Side-chain substitutions in a nanobody against holo-[acyl-carrier-protein] synthase

The target was bacterial holo-[acyl-carrier-protein] synthase, the enzyme that attaches the phosphopantetheine arm to acyl carrier protein. The site lay mostly on helices, where hydrophobic side chains sat among arginines and lysines, and took in a short stretch of strand.

Target sequence: MIYGVGIDLVKIERMKDVVDRWGRKFLERVFTKNEISYCYEKKNPYFSLAVRFAAKEALIKAIGSEVSVSLTDIEVINAANGRPVIKTAGRLEKFFEEKKIKQTALSLSHEKEYGIACIVLEK

The binder was a nanobody of 117 residues, starting from this sequence: QLQLVESGGGLVQAGGSLRLSCTASGSTWVMGWFRQGPGKEREFVAYIWSSGGGTYYADSVKGRFTISRDNAKNTLYLQMNSLKSEDTAVYYCAAIPRTKVQLEDVWGKGTRVTVSS

Computed backbone of the complex, before any changes:
């Protein structure tokens, strides 16, 4: 049974502008240390940052306004086969257990100007 | 669209104090102050997160400036103490709105602060 679906679109140039202007402390409030390390290994980190931000916002849309979450409680990690998956922490992890959300499906893509994420939550 | 309205700029003598205010027309998840001095590039001063009181200051203002916000009024404050001539600048309020998924900051028109020696 589908618990929720979320989609989000982020303009890559705006991600770059915000990161450049608001600095490292903004980055650390939005992304985990692992996400920052992974993204900055890329030639253009802003593509990877944009799709990860889109994934966090897509998740928030999929769960609605039922729980307040920190963006760092949502972590996009790469599975052994290289596919991105969501890892939850804090209140969000307890919320998933309470609502019996058992699986997440995540897809990420980007095109020159935009990054996009789609997430499906299953009970 | 989010709008930011600044106030509180003016002329003050070195060593004096001044308080800037910025009222936002809607919800934000971060608000802050930036400044541009004569012949200088715009620089970060301080910002504050809506959800946790996380405050961050430029090294040049630590201990002298205090940023705060009143979430009920969507109003940001900057208390500036022990002002120096190098604090002379146009001060801009900036914010990231909570109402859209787009990461785009919004800026006020600025308020001028002049510190006379």
């Amino acid at each position: 049974m589908i618990y929720g679906v979320g989609i989000d679109l982020v303009k890559i140039e705006r991600m770059k502008d915000v990161v450049d202007r608001w600095g490292r402390k903004f980055l650390e409030r939005v992304f985990t240390k692992n996400e920052i390390s992974y993204c900055y290994e890329k030639k253009n980190p802003y593509f990877s940052l944009a799709v990860r931000f889109a994934a966090k916002e897509a998740l928030i849309k999929a769960i609605g306004s039922e729980v307040s979450v920190s963006l760092t409680d949502i972590e996009v990690i790469n599975a052994a086969n290289g596919r991105p998956v969501i890892k939850t922490a804090g209140r969000l992890e307890k919320f998933f257990e309470e609502k019996k959300i058992k699986q997440t499906a995540l897809s990420l893509s980007h095109e020159k100007e935009y990054g996009i994420a789609c997430i499906v939550l299953e009970k | 669209q989010l709008q930011l309205v600044e106030s509180g700029g003016g002329l003050v003598q070195a060593g004096g104090s001044l308080r800037l205010s910025c009222t936002a027309s809607g919800s934000t998840w971060v608000m802050g102050w930036f400044r541009q001095g004569p012949g200088k590039e715009r620089e970060f001063v301080a910002y504050i997160w809506s959800s946790g009181g996380g405050t961050y200051y430029a090294d040049s203002v630590k201990g002298r400036f205090t940023i705060s916000r009143d979430n009920a009024k969507n109003t940001l404050y900057l208390q500036m103490n022990s002002l120096k001539s190098e604090d002379t600048a146009v001060y801009y309020c900036a914010a990231i709105p909570r109402t859209k998924v787009q990461l785009e900051d919004v800026w006020g028109k600025g308020t001028r602060v002049t510190v006379s020696s």

Residues are numbered sequentially along each chain, without an antibody numbering scheme. Each trial changed the baseline, meaning the best design up to that point, and was compared with it. Every structure and every gain, loss or tie described here was a computational prediction, and none was measured.

The first trial changed the binder's Trp49 to Phe and Leu103 to Ile. Trp49 had rested against the target's Phe26 and Arg29, and Leu103 against its Met15, Val18 and Phe53. The pair came out ahead in the prediction and became the baseline. Phe49 kept the same partners, while Ile103 added the target's Phe26. The binder's Val30 also reached Phe26, and its Gly52 backbone formed a hydrogen bond to Arg29. Isoleucine's branching may have suited this hydrophobic patch, although the trial did not separate the two substitutions.

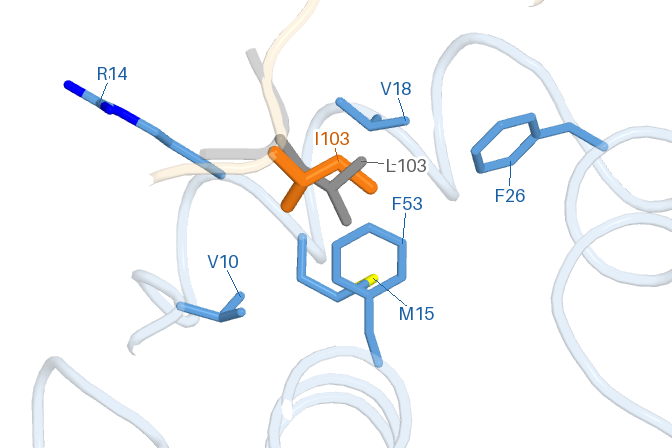
Leu103 to Ile near the target's Met15, Val18, Phe26 and Phe53, with the old side chain in gray, the new one in orange and target residues in blue. Each close-up shows one of several predicted models, with close polar atoms joined by dashes; some don't hold up in repeat predictions, and the text doesn't count them.

Next came Gly32 to Ala and Glu104 to Asp. Gly32 had only grazed the target's Trp22, while Glu104 lay against the target's Arg14 in a salt bridge. The variant ranked far lower and was dropped. It had no reliable pose from which to read contacts. Aspartate is one methylene shorter than glutamate and may have struggled to reach the arginine, or the added methyl at position 32 may have crowded its surroundings.

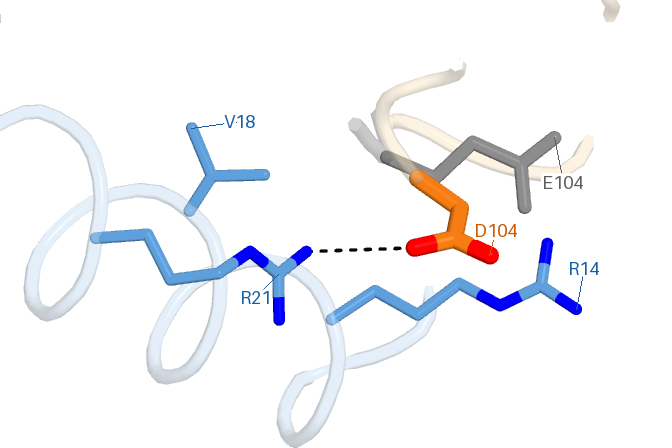
Glu104 to Asp, with the target's Arg14, Val18 and Arg21.

The third trial changed Ile103 to Tyr, at the position that touched the target's Met15, Val18, Phe26 and Phe53. This design was predicted to bind much more weakly, so isoleucine stayed. The nanobody could not be placed with confidence. A large ring with a polar tip was probably a poor match for a space that had held a compact aliphatic group.

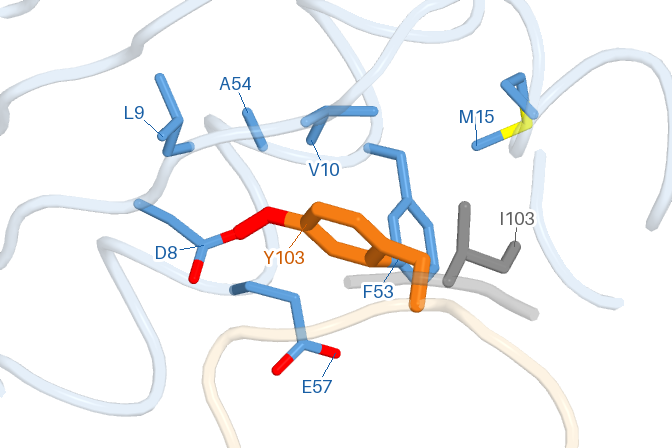
Ile103 to Tyr, with the target's Val10, Met15, Phe53 and Glu57.

In the fourth trial the substitution was Asp105 to Glu. The aspartate had formed a salt bridge with the target's Arg21, and both touched and hydrogen bonded to its Trp22. The predicted effect was about neutral, and the baseline kept Asp105. Glutamate preserved the salt bridge and the hydrogen bond while leaning on Arg21 instead of Trp22. The position seemed to tolerate extra length as long as the carboxylate still met its partners.

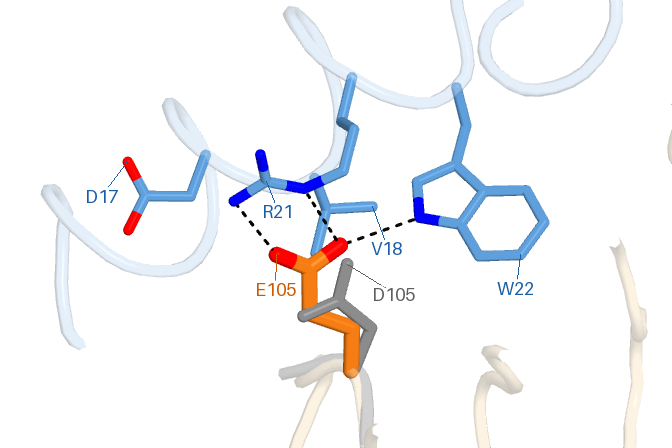
Asp105 to Glu beside the target's Val18, Arg21 and Trp22.

The fifth trial combined Phe49 to Gln with Ser51 to Tyr. Phe49 had lain against the target's Phe26 and Arg29, and the backbone of Ser51 had hydrogen bonded to that arginine. The combination came out behind in the prediction and was set aside. No dependable pose emerged. Trading an aromatic ring for a polar amide plausibly cost some packing, but the bulk of the new tyrosine could also have contributed.

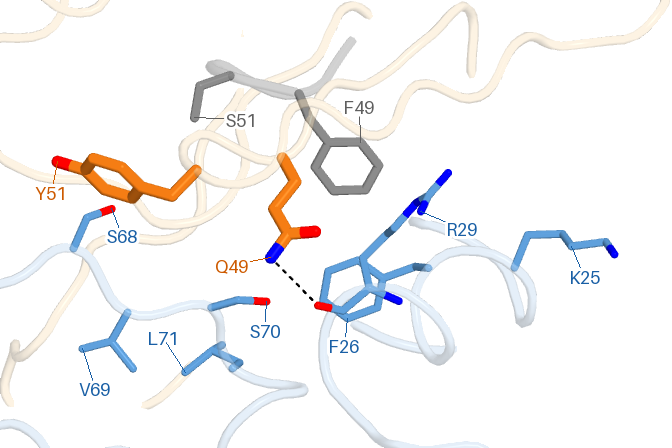
Phe49 to Gln and Ser51 to Tyr, with the target's Phe26, Arg29 and Ser68 through Leu71.

The sixth trial changed Gly52 to Asp and Gln102 to Gly. Gly52 had reached the target's Arg29 through a backbone hydrogen bond. Gln102 had rested on the target's Arg14 and hydrogen bonded to the backbone of its Leu9 and Lys11. The variant was predicted to bind much more tightly, and both substitutions entered the baseline.

Asp52 now formed a salt bridge with Arg29. The backbone of Gly102 hydrogen bonded to the target's Asp8 and Glu57 and to the backbone of Leu9. Elsewhere the binder's Trp29 gained the target's Ile60, while its Ser51, Ile103 and Trp107 lost their contacts with Arg29, Phe26 and Arg21, respectively. Removing the side chain at 102 probably let the loop settle against the target's strand, and the new acid complemented a positive charge. Either change, or both, could have produced the gain.

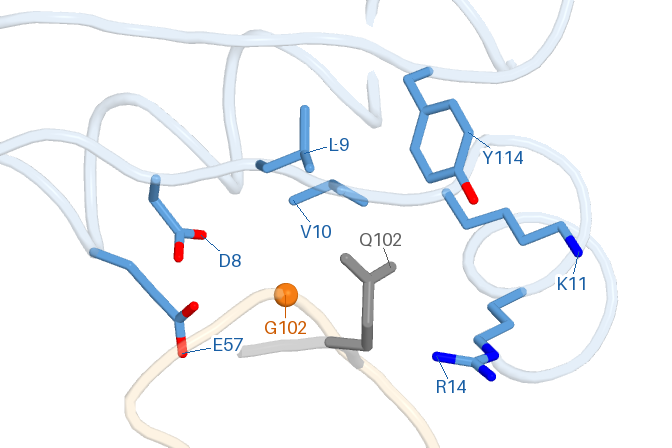
Gln102 to Gly, with the target's Asp8, Leu9, Lys11, Arg14 and Glu57.

Gly32 to Pro and Phe49 to Val made up the seventh trial. The glycine had been at the fringe of the target's Trp22, and the phenylalanine against its Phe26 and Arg29. The predicted effect was strongly negative, and neither was kept. Pro32 pressed on Trp22, but Val49 lost both former partners and only brushed the target's Ser70. The binder's Tyr47 left Trp22 and Lys25 for Arg29, and its Trp29 and Ser51 picked up the target's Glu57 and Val69. This suggested that the whole nanobody had shifted, whether from the missing ring or the rigid proline.

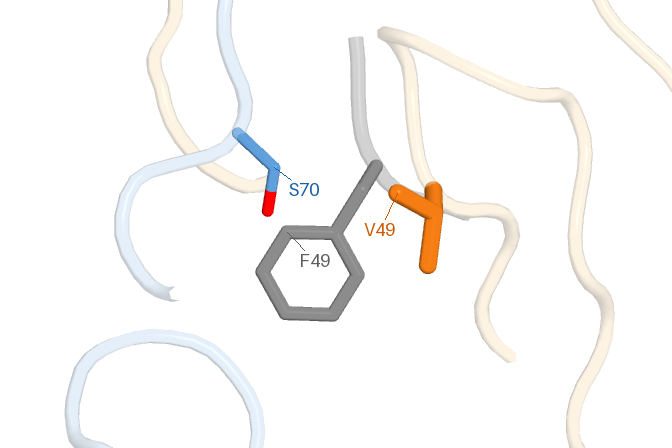
Phe49 to Val near the target's Ser70, with the old binder laid onto the new pose.

The eighth trial changed Gly102 to Val and Glu104 to Trp. Gly102 had made backbone hydrogen bonds to the target's Asp8, Leu9 and Glu57, and Glu104 had paired with its Arg14. This variant ranked far lower, leaving the baseline in place. Its position on the target was uncertain. Valine may have held the loop away from the strand, and tryptophan put a large neutral ring where a negative charge had been.

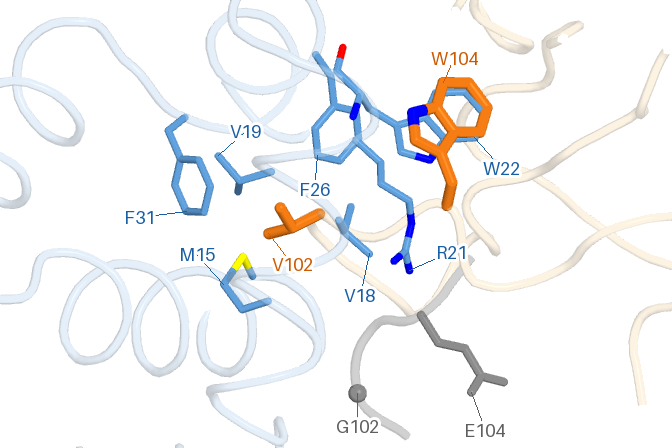
Gly102 to Val and Glu104 to Trp, with the variant laid onto the earlier design's pose near the target's Met15, Val18, Arg21, Trp22 and Phe26.

The ninth trial paired Tyr56 to Ala with Ile96 to Leu. Tyr56 had lain along the target's Lys25 and hydrogen bonded to its Arg29, while Ile96 sat against its Val18, Trp22 and Phe26. The pair came out far behind in the prediction and was discarded. Ala56 scarcely reached Lys25, whereas Leu96 kept the same neighbors. Among other shifts, the binder's Val30 lost Phe26 and its Gly102 lost the bond to Asp8. The missing tyrosine ring was the most visible change, but that alone did not make it the cause.

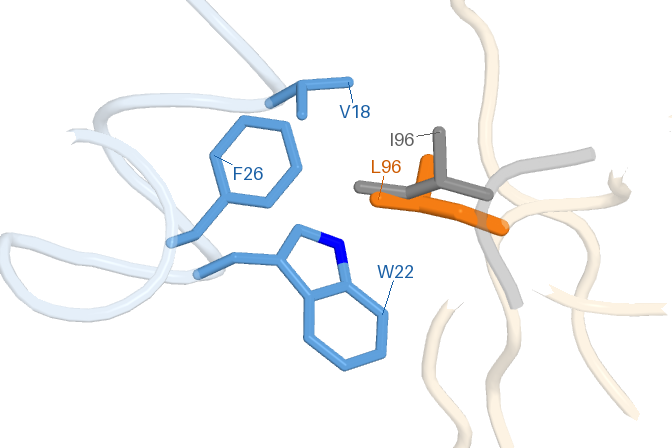
Ile96 to Leu, with the target's Val18, Trp22 and Phe26.

The tenth trial made Ile96 to Leu alone, again replacing the side chain that met the target's Val18, Trp22 and Phe26. It was predicted to bind much more weakly, and Ile96 remained. Here leucine lost Trp22, the binder's Trp29 moved from the target's Ile60 to its Phe26, Val30 and Phe53, and the binder's Lys100 lost a backbone hydrogen bond to the target's Lys61. Moving one methyl branch was thus enough for a large predicted loss, which suggested a close fit of shapes and left the importance of Tyr56 unresolved.

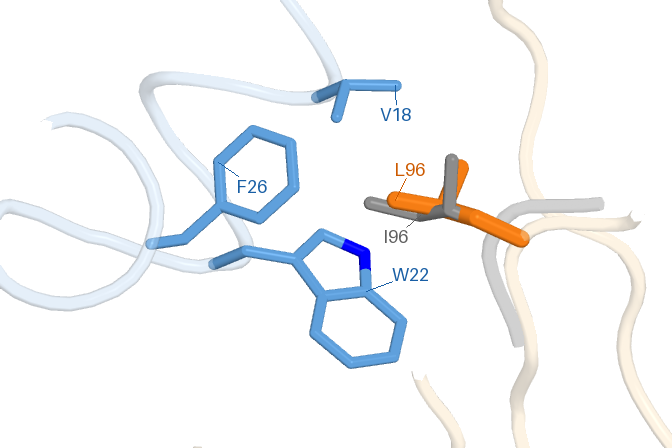
Ile96 to Leu as a single substitution, beside the target's Val18, Trp22 and Phe26.

The eleventh trial applied Ile103 to Tyr to the baseline carrying Asp52 and Gly102, in which the isoleucine touched the target's Met15, Val18 and Phe53. Once more it ranked far lower and was not kept. Tyrosine held on to Phe53 and reached the target's Val10 but gave up Met15 and Val18. The neighboring Gly102 lost its bonds to Asp8 and Leu9, and Lys100 its bond to Lys61. The ring seemed to fit only by displacing the loop around it.

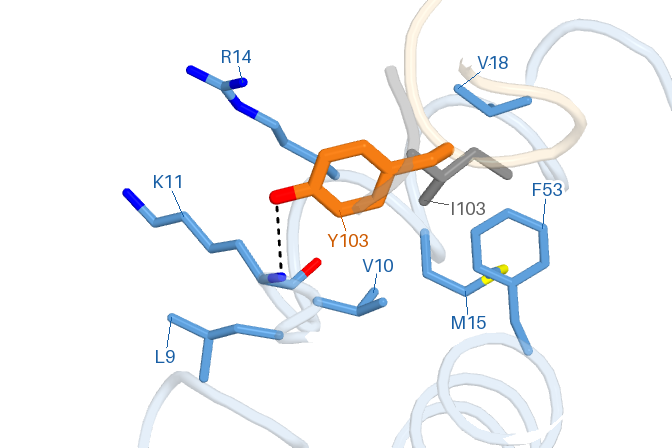
Ile103 to Tyr among the target's Leu9, Val10, Met15, Val18 and Phe53.

The twelfth trial changed Asp105 to Gly. The aspartate had touched the target's Val18 and Trp22, with a salt bridge to Arg21 and a hydrogen bond to Trp22. The predicted effect was large and negative, so the baseline stood. Glycine retained only a faint contact with Val18, and although the binder's Trp107 now leaned on Arg21, this did not compensate. Since glutamate had been tolerated here, the carboxylate was probably what mattered.

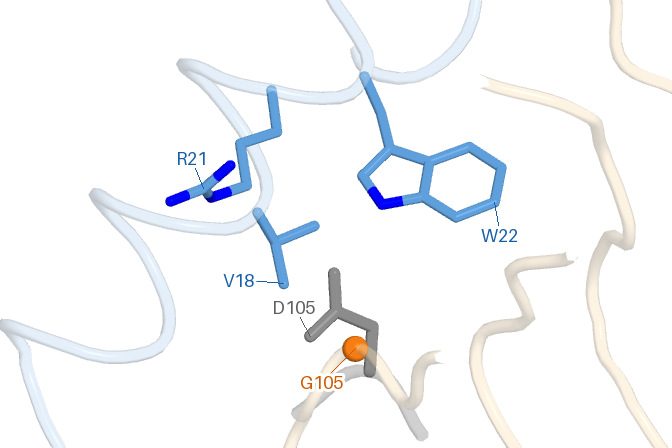
Asp105 to Gly, with the target's Val18, Arg21 and Trp22.

In the thirteenth trial, Phe49 to Trp put the starting residue back at the position facing the target's Phe26 and Arg29. The variant ranked higher and became the baseline. Tryptophan had the same partners. Nearby, the binder's Tyr47 hydrogen bonded to the target's backbone at Lys25 instead of Trp22 and Phe26, and farther off its Val101 gained contact with Leu9. A broad aromatic face probably covered this spot best, consistent with the glutamine and valine variants. The result hinted that Ile103 had supplied the first trial's gain, though the surrounding sequence had since changed.

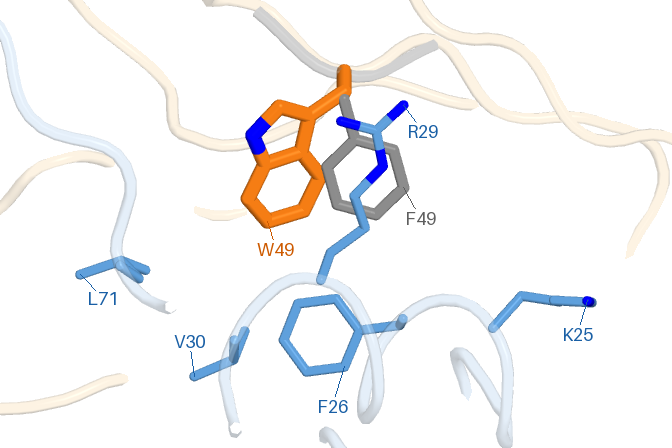
Phe49 to Trp, with the target's Lys25, Phe26, Arg29, Val30 and Leu71.

The fourteenth trial changed Lys100 to Arg and Ile103 to Arg. Lys100 had bonded to the target's Lys61 through its backbone, and Ile103 had nestled against the target's Met15, Val18 and Phe53. The design came out far behind in the prediction and was dropped. Arg100 made no consistent contact, and Arg103 made only a backbone hydrogen bond to the target's Arg14. The binder's Val101 moved onto Phe53, and its Tyr47 lost Lys25. The loop may have rearranged to keep a charge out of the hydrophobic patch, although neither arginine was tested alone.

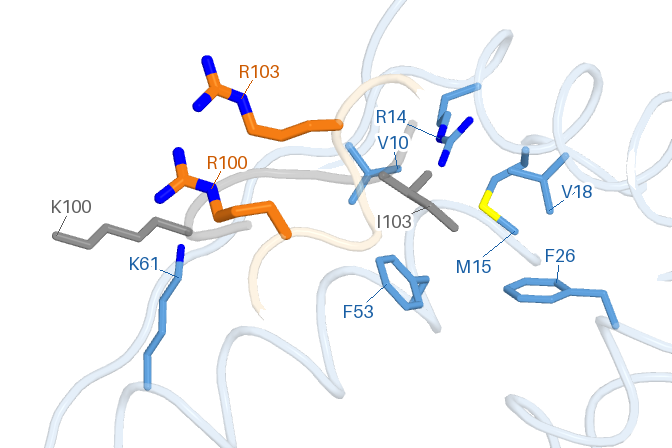
Lys100 to Arg and Ile103 to Arg, with the target's Arg14, Met15, Val18, Phe53 and Lys61.

Lys100 to His followed, at the residue whose backbone bonded to the target's Lys61. It ranked about level with the baseline, which kept lysine. Histidine made the same bond, though the binder's Val101 slipped off Leu9. A contact made through the main chain presumably depended little on which of these side chains was attached.

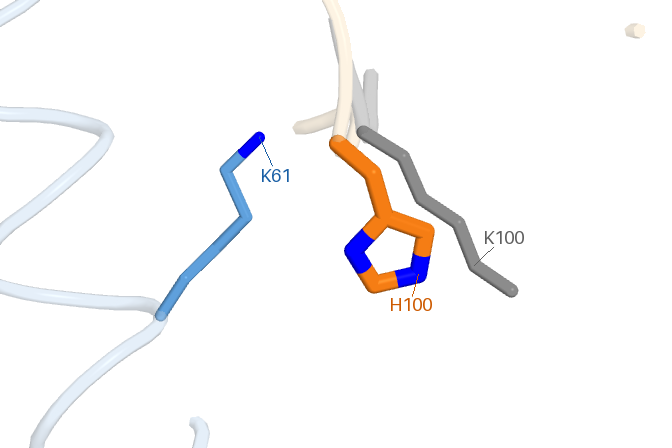
Lys100 to His beside the target's Lys61.

The sixteenth trial changed Trp29 to Phe, where the tryptophan had spanned the target's Ile60 and Leu71. The variant was predicted to bind more weakly, and Trp29 stayed. Phenylalanine lost Ile60 and only skimmed the target's Glu57 and Leu71, so the smaller ring probably lacked the reach to cover this surface.

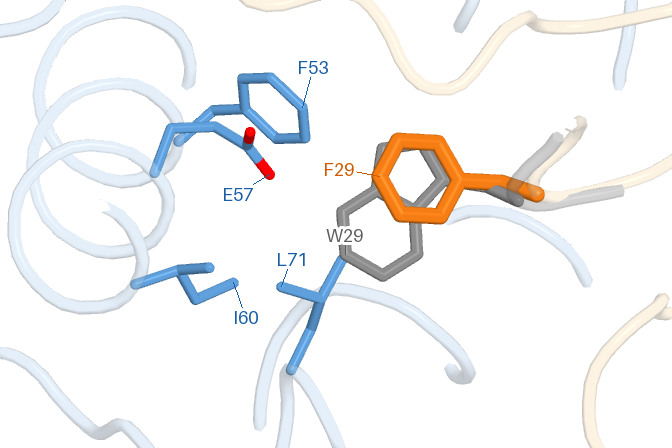
Trp29 to Phe, with the target's Phe53, Glu57, Ile60 and Leu71.

The best design overall was the baseline from the thirteenth trial. It differed from the start by Gly52 to Asp, Gln102 to Gly and Leu103 to Ile, ranked far higher than the start, and had a confidently predicted interface.

Final sequence: QLQLVESGGGLVQAGGSLRLSCTASGSTWVMGWFRQGPGKEREFVAYIWSSDGGTYYADSVKGRFTISRDNAKNTLYLQMNSLKSEDTAVYYCAAIPRTKVGIEDVWGKGTRVTVSS

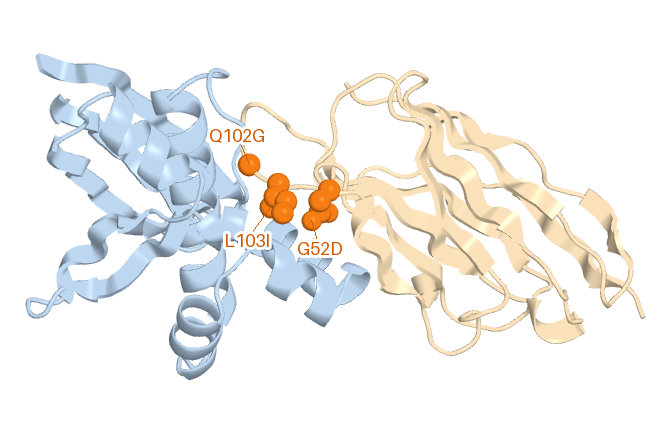
The whole final complex, with the target in pale blue, the binder in pale orange and the side chains that differ from the start as orange spheres.

Against this target, the predictions favored a closely fitted hydrophobic center. The binder's Val30, Phe34, Tyr47, Ala94 and Ile96 gathered around the target's Trp22, and Ile103 met its Met15, Val18 and Phe53. Isoleucine was the preferred shape at 96 and probably at 103, while tryptophan was preferred to phenylalanine at 29 and 49. Around that center, the favored design set acids against the target's arginines: Asp52 with Arg29, Glu104 with Arg14, and Asp105, or equally a glutamate, with Arg21. Glycine at 102 accompanied backbone pairing with the target's strand, and position 100 accepted lysine or histidine.

The predictions argued most directly against leucine at 96, tyrosine at 103, glycine at 105 and a smaller ring at 29. With less certainty, because those substitutions came in pairs, they also disfavored a charge at 103, a nonaromatic residue at 49, a side chain at 32 or 102, and replacing the glutamate at 104.